Q: The target is a GTP cyclohydrolase from Streptococcus, or possibly one domain of it, and the binder is a minibinder of 67 residues. How does the starting design sit on the target?
Target sequence: MAFQKTKGRYASFGIATSLPPELIDTFWEIIDHYLKGVFPLNSILTFKIIKNNNYLSYEYFDRKAGTRIVFDYKARFDPFYPETVYIVDNSGIETILLPHELN
Starting binder sequence: MRRVRIRVEFTPELDPGEARRRAEELLRRFLAKMERAVRRGEARLLSVEPEFEPGRARVFPAVLELN

Predicted starting complex, target first:
């Protein structure tokens, strides 16, 4: 089960230049507070940032488990934010990536 | 981001009774995980309203406030 022994957390250059730090930190908050210990986590997590009226939501999807979780926040949606975001755990090194940065 | 509404959709290819039992188990694990945060004053659980429809175990909207 991934995301259990965190050694370091990073955002790619593409993520760091596309999202404000508060929204980047929210991904880690979701993992730590809402996913770990509740849902089994694979080494690659798939998220989307989706529009919810004037606000945004984070959507987590796990196809194998048939699970879709939407986190509605009072943060303003911006169409320039990336739609799809991956978060990868490689032996405790956890990185937030854009789709084209997934090697 | 202090307040979040969480909506869970759990639609495995299971009969409705089993899908509901799985959703109830997930809800129980969610509440257990939140117990520590609530006890430490780091979160407050505002509402949990599970919804179940035929053929699907669905959505338990939860509104949480993190400090």
């Amino acid at each position: 089960m991934a995301f259990q022994k965190t050694k370091g957390r990073y955002a790619s250059f593409g993520i760091a230049t596309s999202l404000p730090p508060e929204l980047i930190d929210t991904f880690w908050e979701i993992i730590d507070h809402y996913l770990k210990g509740v849902f089994p986590l694979n080494s690659i997590l798939t998220f989307k940032i989706i529009k919810n009226n004037n606000y945004l939501s984070y959507e987590y999807f796990d196809r194998k488990a048939g699970t879709r979780i939407v986190f509605d926040y009072k943060a303003r949606f911006d169409p320039f934010y990336p739609e799809t975001v991956y978060i990868v755990d490689n032996s405790g090194i956890e990185t937030i990536l854009l789709p084209h940065e997934l090697n | 981001m202090r307040r979040v509404r969480i909506r869970v959709e759990f639609t495995p290819e299971l009969d409705p009774g089993e899908a509901r039992r799985r959703a109830e188990e997930l809800l129980r694990r969610f509440l257990a995980k939140m117990e520590r945060a609530v006890r430490r004053g780091e979160a407050r659980l505002l509402s949990v309203e599970p919804e179940f429809e035929p053929g699907r175990a669905r959505v338990f909207p939860a509104v949480l406030e993190l400090n």

A: It sits mainly through its first strand and its first helix. The strand runs alongside the target strand that spans G66 to D72: the binder's R5, R7, E9 and T11 make backbone hydrogen bonds with the target's D72, V70, R68 and G66. Between them, the binder's V4, I6 and V8 turn greasy side chains toward the target's Y34, F71, Y73 and I69. The binder's helix covers the target's H33 to F39 region, with L26 on F39, R29 and F30 on V38, and K33 reaching the backbone of D32 and K36. Near the binder's far end, L64 rests on the target's Y34 and L66 on H33. All of this, structures and outcomes alike, is computed by a model and not measured, so whether any of these designs really binds is unknown.

Q: Start with R3→K. R3 is on the binder's first strand and only grazes the target's D72 and Y73. Is it true that this replacement would leave binding to the target unaffected?

A: Yes, predicted binding is essentially unaffected, and the starting design stays the running best. K3 grazes the same two residues. Both side chains are long and positively charged, so little is likely to change at such a loose contact.

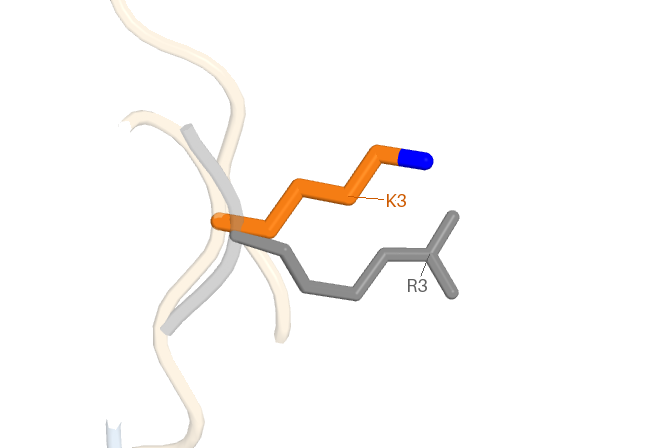
Close-up of R3→K, with the old side chain gray, the new one orange and blue reserved for target residues, none of which is close enough to be drawn. Dashes in these pictures mark polar contacts in a single prediction; the text goes by what most predictions agree on, which may be fewer bonds.

Q: Next to it is R5, which makes a backbone hydrogen bond with the target's D72 and also rests against that residue. True or false: with R5→H, the binder no longer binds the target as well as the running best.

A: False; it is predicted to bind just as well, though no better, so the start is kept. H5 holds the backbone bond, still rests on the target's D72 and adds a side-chain hydrogen bond to it. Elsewhere, the binder's R2 forms a salt bridge with the target's E29. A polar ring that can hydrogen-bond to an acid probably makes a fair substitute for arginine here.

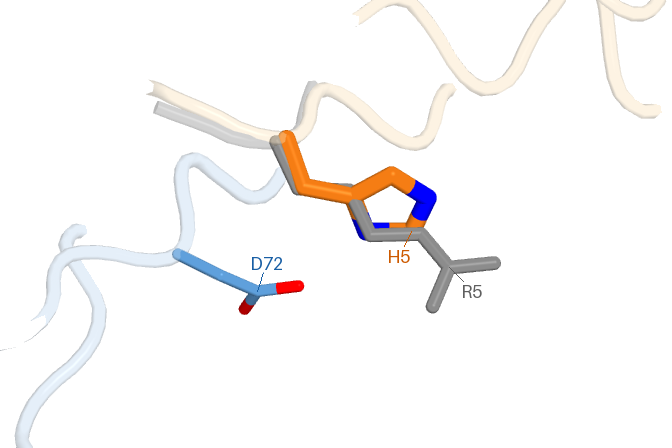
Close-up of R5→H beside the target's D72.

Q: Further along the strand, E9 pairs with the target's R68 twice over, by a backbone hydrogen bond and by a salt bridge. Tell me if E9→P compromises binding.

A: Yes, the model expects binding to be compromised, and the mutant is set aside. It can't place P9 reliably against the target, so neither link to R68 can be counted on. The likely reason is that proline lacks the backbone N–H that other residues bring to a strand, and it has no charge to offer R68 either.

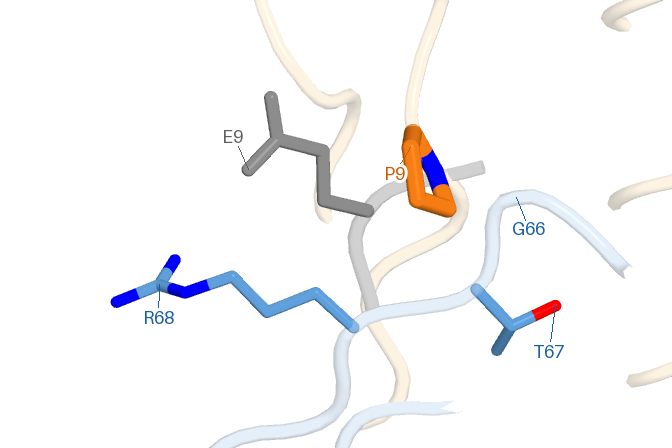
Close-up of E9→P near the target's G66, T67 and R68, with the variant laid onto the earlier design's pose.

Q: I'm working through a panel of designs, and the next mutant is R7→E. R7 has a backbone hydrogen bond with the target's V70, rests on that residue, and forms a salt bridge with D72. Does this replacement make the binder stick better to the target?

A: No, predicted binding stays roughly where it was, and the start remains the running best. E7 keeps the backbone bond with the target's V70 but gives up the salt bridge, as a negative side chain must beside an acid. The binder's R5 now makes a salt bridge with D72 instead, which may be why the loss doesn't show. The binder's M34 also settles on the target's Y34, while L66 leaves H33.

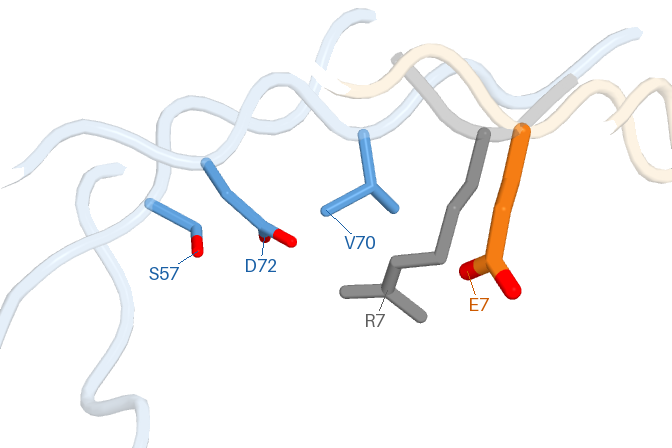
Close-up of R7→E near the target's S57, V70 and D72.

Q: At the very start of the chain, M1 sits in a loop and just brushes the target's E29. Does M1→E cost us anything in binding to the target?

A: No cost; binding is predicted to hold, with no gain to carry forward. E1 has no dependable position in the model. Glutamate has little to offer a neighbor of the same charge, but the contact it replaces was so slight that there was probably little to lose.

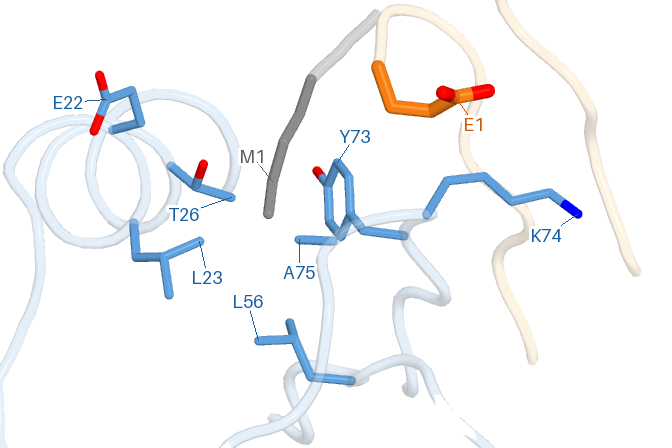
Close-up of M1→E, with nearby target residues including T26, L56 and Y73.

Q: Back to R3, with its light touch on the target's D72 and Y73. If we swap in the R3→I variant, does the binder hold onto the target any differently?

A: Not really; the prediction is about the same as before, and the start stays in place. I3 touches D72 and Y73 as lightly as arginine did, and now K74 too. Elsewhere, the binder's R2 forms a salt bridge with the target's E29, and F30 comes to rest on Y34. Since lysine also changed nothing here, this position seems to ask for neither charge nor grease.

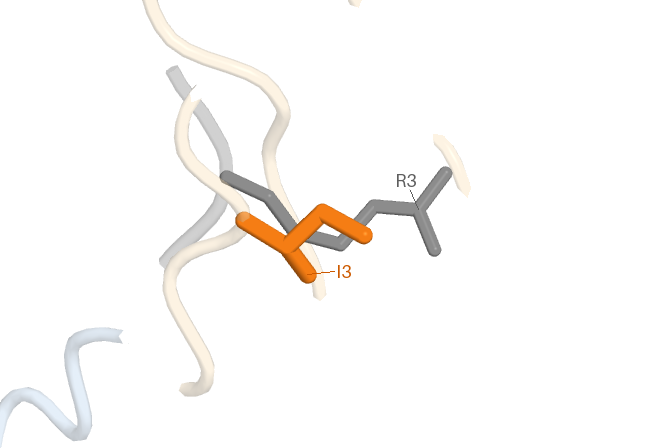
Close-up of R3→I, where no target residue is close enough to be drawn.

Q: Take E9 again, the residue with the backbone bond and salt bridge to the target's R68. Is it true that E9→D would leave binding to the target unaffected?

A: Yes, essentially unaffected by the model's estimate, so nothing is carried forward. D9 keeps the backbone hydrogen bond with R68, but the salt bridge is no longer seen, perhaps because aspartate is one carbon shorter. Taken with the proline mutant, this hints that the backbone bond matters more here than the salt bridge.

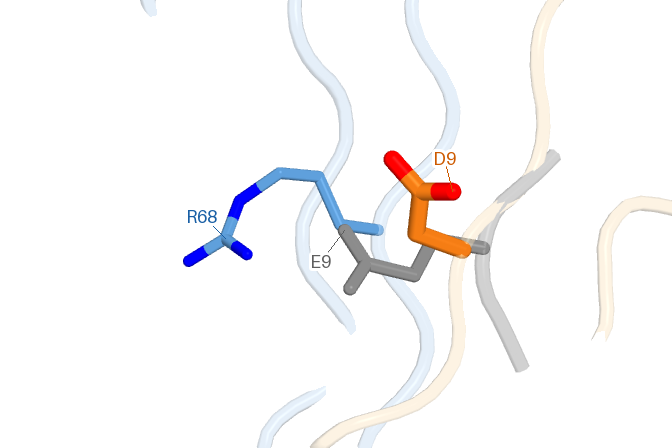
Close-up of E9→D beside the target's R68.

Q: Now the helix. F30 rests its ring on the target's V38. True or false: with F30→V, the binder no longer binds the target as well as the running best.

A: False; it is predicted to bind just as well, and the start keeps its place. The model is unsure where V30 sits, so no firm contact replaces the old one. Valine is smaller but still greasy, which may be enough beside V38.

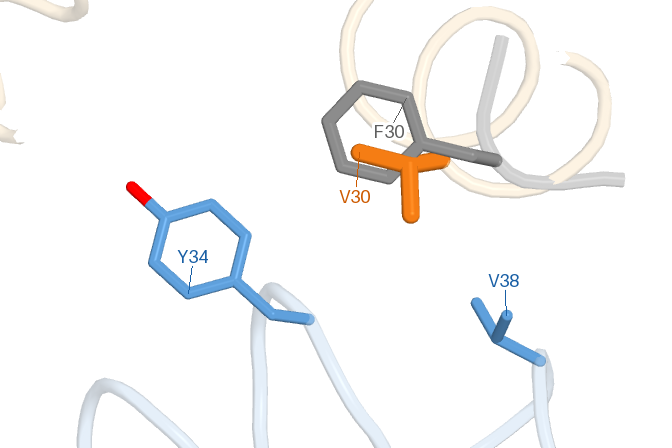
Close-up of F30→V near the target's Y34 and V38.

Q: R5 once more, with its backbone bond to the target's D72. Tell me if R5→K compromises binding.

A: No, predicted binding is intact, but it doesn't rise, so the start stays. K5 keeps both the backbone hydrogen bond and the packing against D72, and the binder's R2 again forms a salt bridge with the target's E29. Lysine carries the same positive charge as arginine, which suits an acidic neighbor.

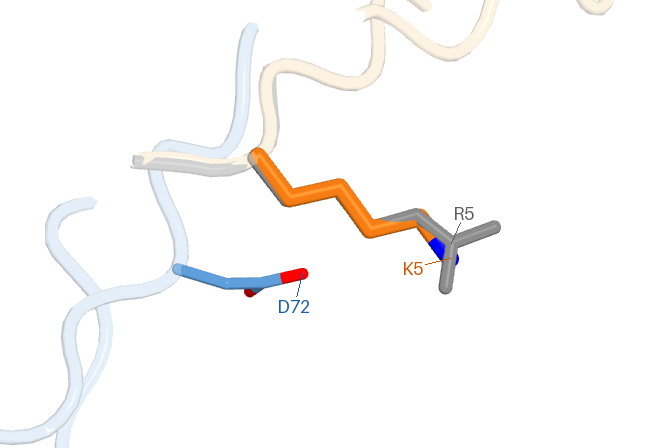
Close-up of R5→K beside the target's D72.

Q: Also in the panel is F30→R, at the helix position that rests on the target's V38. Does this one make the binder stick better to the target?

A: No, it is predicted to make binding worse, and it isn't kept. R30 finds no reliable place against the target. A charged side chain is a poor match for greasy V38, whereas valine, uncharged, was tolerated at the same position.

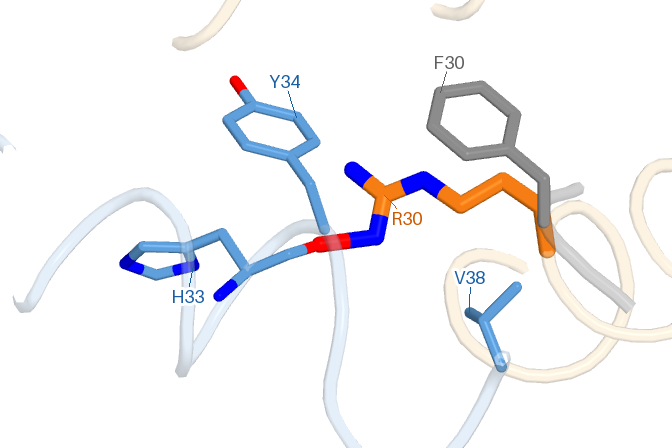
Close-up of F30→R near the target's H33, Y34 and V38.

Q: One turn further along the helix, M34 only brushes the target's H33. Does M34→F cost us anything in binding to the target?

A: No cost; binding is expected to hold, and the start is still the running best. F34 isn't placed with confidence, so its ring can't be credited with any new contact. One greasy side chain has replaced another at a spot that touched little to begin with.

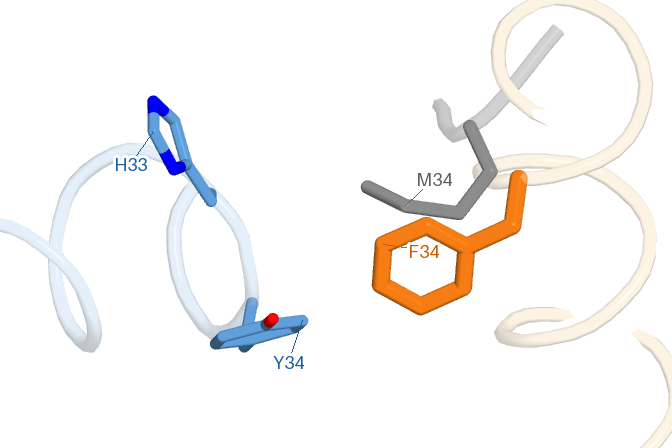
Close-up of M34→F near the target's H33 and Y34.

Q: K33 looks busier. Its side chain hydrogen-bonds to the backbone of the target's D32 and K36, and it rests against H33, K36 and V38. If we swap in the K33→L variant, does the binder hold onto the target any differently?

A: Not really; the prediction is the same as before, and the start is retained. Leucine can't make those hydrogen bonds, and the model gives L33 no settled position. On contacts alone a loss would seem likely, so they don't explain this result.

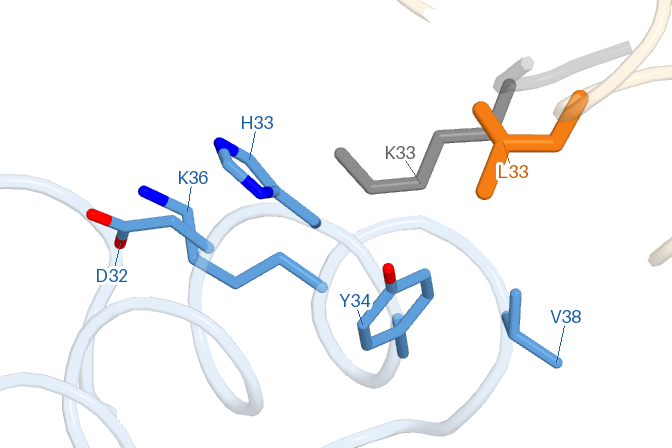
Close-up of K33→L near the target's D32, H33, Y34, K36 and V38.

Q: Return to M34, the helix residue that brushes the target's H33. Is it true that M34→P would leave binding to the target unaffected?

A: No, binding would drop, according to the model, and the mutant is dropped too. P34 has no trustworthy position. Since phenylalanine was harmless here, the lost methionine contact is probably not the cause; proline tends to disrupt a helix, and this helix carries much of the interface.

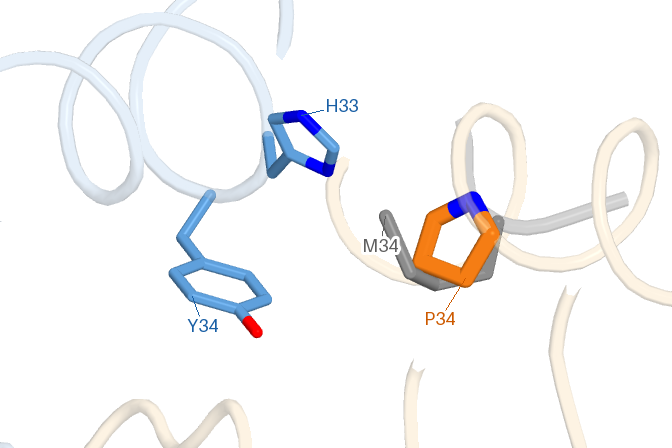
Close-up of M34→P near the target's H33 and Y34, with the variant laid onto the earlier design's pose.

Q: R22 is on the same helix but has no steady contact with the target. True or false: with R22→M, the binder no longer binds the target as well as the running best.

A: False; it is predicted to bind better, and by a large margin. R22→M is carried forward, and this mutant becomes the running best. M22 doesn't touch the target either. What changes is elsewhere: the binder's M34 and L66 both come to rest on the target's Y34. That extra greasy contact may contribute, but it hardly accounts for so large a gain.

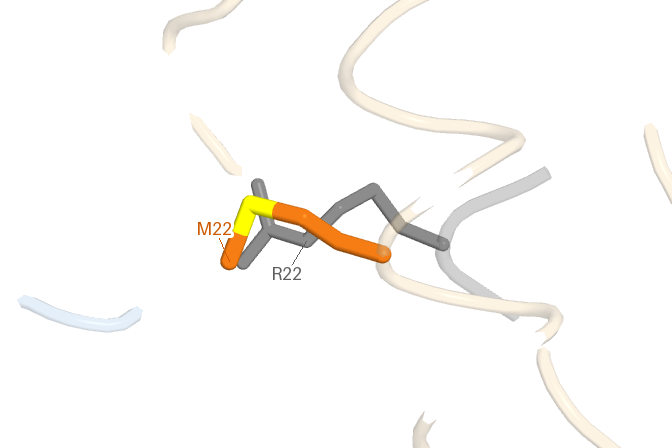
Close-up of R22→M, where no target residue is close enough to be drawn.

Q: With M22 in place, consider P12, in the loop after the first strand, which lightly touches the target's A65 and G66. Tell me if P12→E compromises binding.

A: Yes, predicted binding is badly compromised, and the running best keeps its proline. E12 has no steady contact with the target. The binder's V8 comes away from the target's F39 and L66 from Y34, yet there are gains too: T11 hydrogen-bonds to the backbone of G66, F30 rests on Y34, and K33 on K36. That mixed picture doesn't explain so large a drop. Losing a rigid proline from the loop may be part of it.

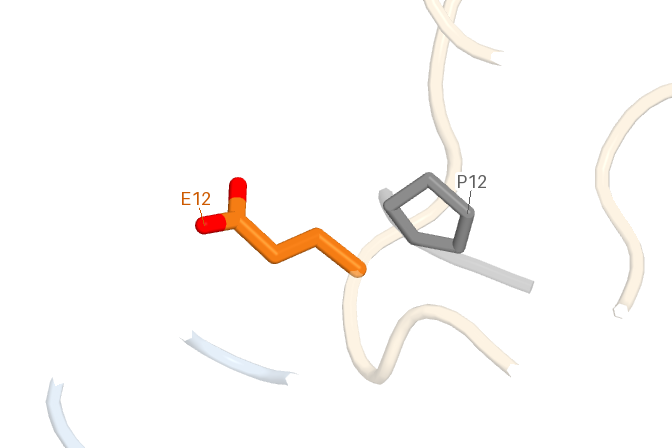
Close-up of P12→E, with the old binder laid onto the new pose and no target residue close enough to be drawn.

Q: Next in the panel is A62→D. A62 is on the binder's third strand and has no steady contact with the target. Does this replacement make the binder stick better to the target?

A: Yes, it is predicted to improve binding, plainly though not hugely. A62→D joins R22→M in the running best. D62 itself stays clear of the target. Nearby, the binder's E65 gains a hydrogen bond to the target's Y34, but it also comes close to E29, which has the same charge, and L66 lets go of Y34. The new hydrogen bond may help, but the contacts as a whole don't settle the matter.

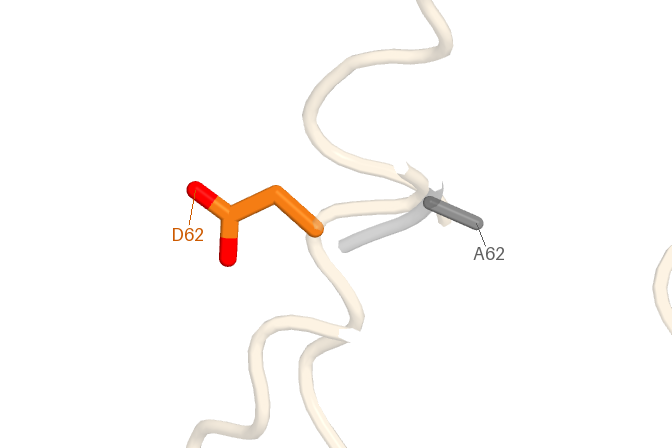
Close-up of A62→D, with the old binder laid onto the new pose and no target residue close enough to be drawn.

Q: On the helix, L26 rested on the target's F39 in the starting design, but in the running best it only skims V38. Does L26→F cost us anything in binding to the target?

A: No, it is predicted to gain binding, again by a large margin, and L26→F is carried forward. F26 rests firmly on both V38 and F39 of the target, while the binder's M34 comes off Y34. A larger, aromatic side chain probably fills this greasy patch better than leucine did.

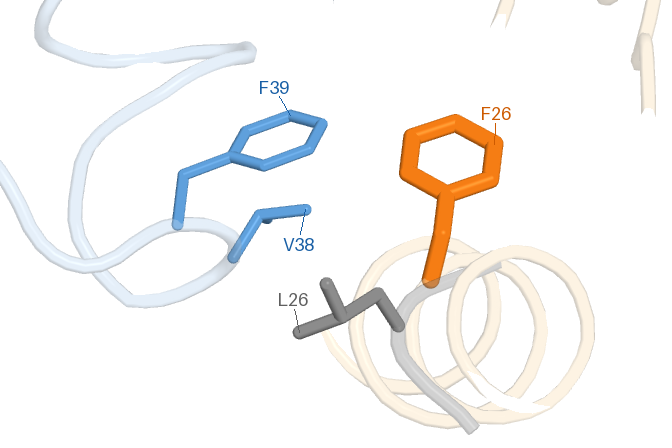
Close-up of L26→F against the target's V38 and F39.

Q: Which design is the best overall, and how does it sit?

A: It is the one that carries R22→M, A62→D and L26→F together, and it is predicted to bind far better than the start. The strand keeps its backbone bonds with the target's D72, V70, R68 and G66. The binder's R2 forms a salt bridge with the target's E29 and a hydrogen bond to T26, F10 rests on F39 and T67, F30 on Y34, and E65 hydrogen-bonds to Y34 and Y73.
Best binder sequence: MRRVRIRVEFTPELDPGEARRMAEEFLRRFLAKMERAVRRGEARLLSVEPEFEPGRARVFPDVLELN

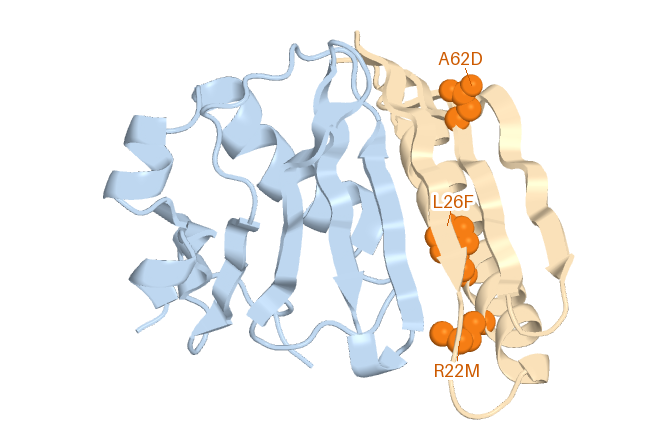
The whole final complex, with the target pale blue, the binder pale orange, and the side chains that differ from the start shown as orange spheres.

Q: So what does this target want from a binder?

A: First, a strand that can pair along the target's G66 to D72. The predictions favor leaving that backbone free to bond: at position 9 glutamate and aspartate do equally well, while proline does worse. Position 5 accepts arginine, lysine or histidine beside the target's acidic D72. Position 7 can even turn negative, perhaps because R5 can take over the salt bridge. The greasy V4, I6 and V8 appear to carry much of the contact with Y34, F71 and I69, though no replacement tests them.

Second, a helix with a greasy face toward the target's V38 and F39. Phenylalanine is favored over leucine at position 26, at least with M22 and D62 present. Position 30 takes phenylalanine or valine but not arginine. Position 34 takes methionine or phenylalanine but not proline. K33 makes good-looking hydrogen bonds, yet leucine does as well in its place, so they don't seem essential.

Third, some care with residues that barely touch the target or don't touch it at all. The predictions favor methionine at position 22, aspartate at 62 and the original proline at 12, for reasons the contacts leave largely open. Positions 1 and 3 seem to matter little. What to avoid, then, is proline in the pairing strand or the helix, charge against V38, and the loss of the loop proline.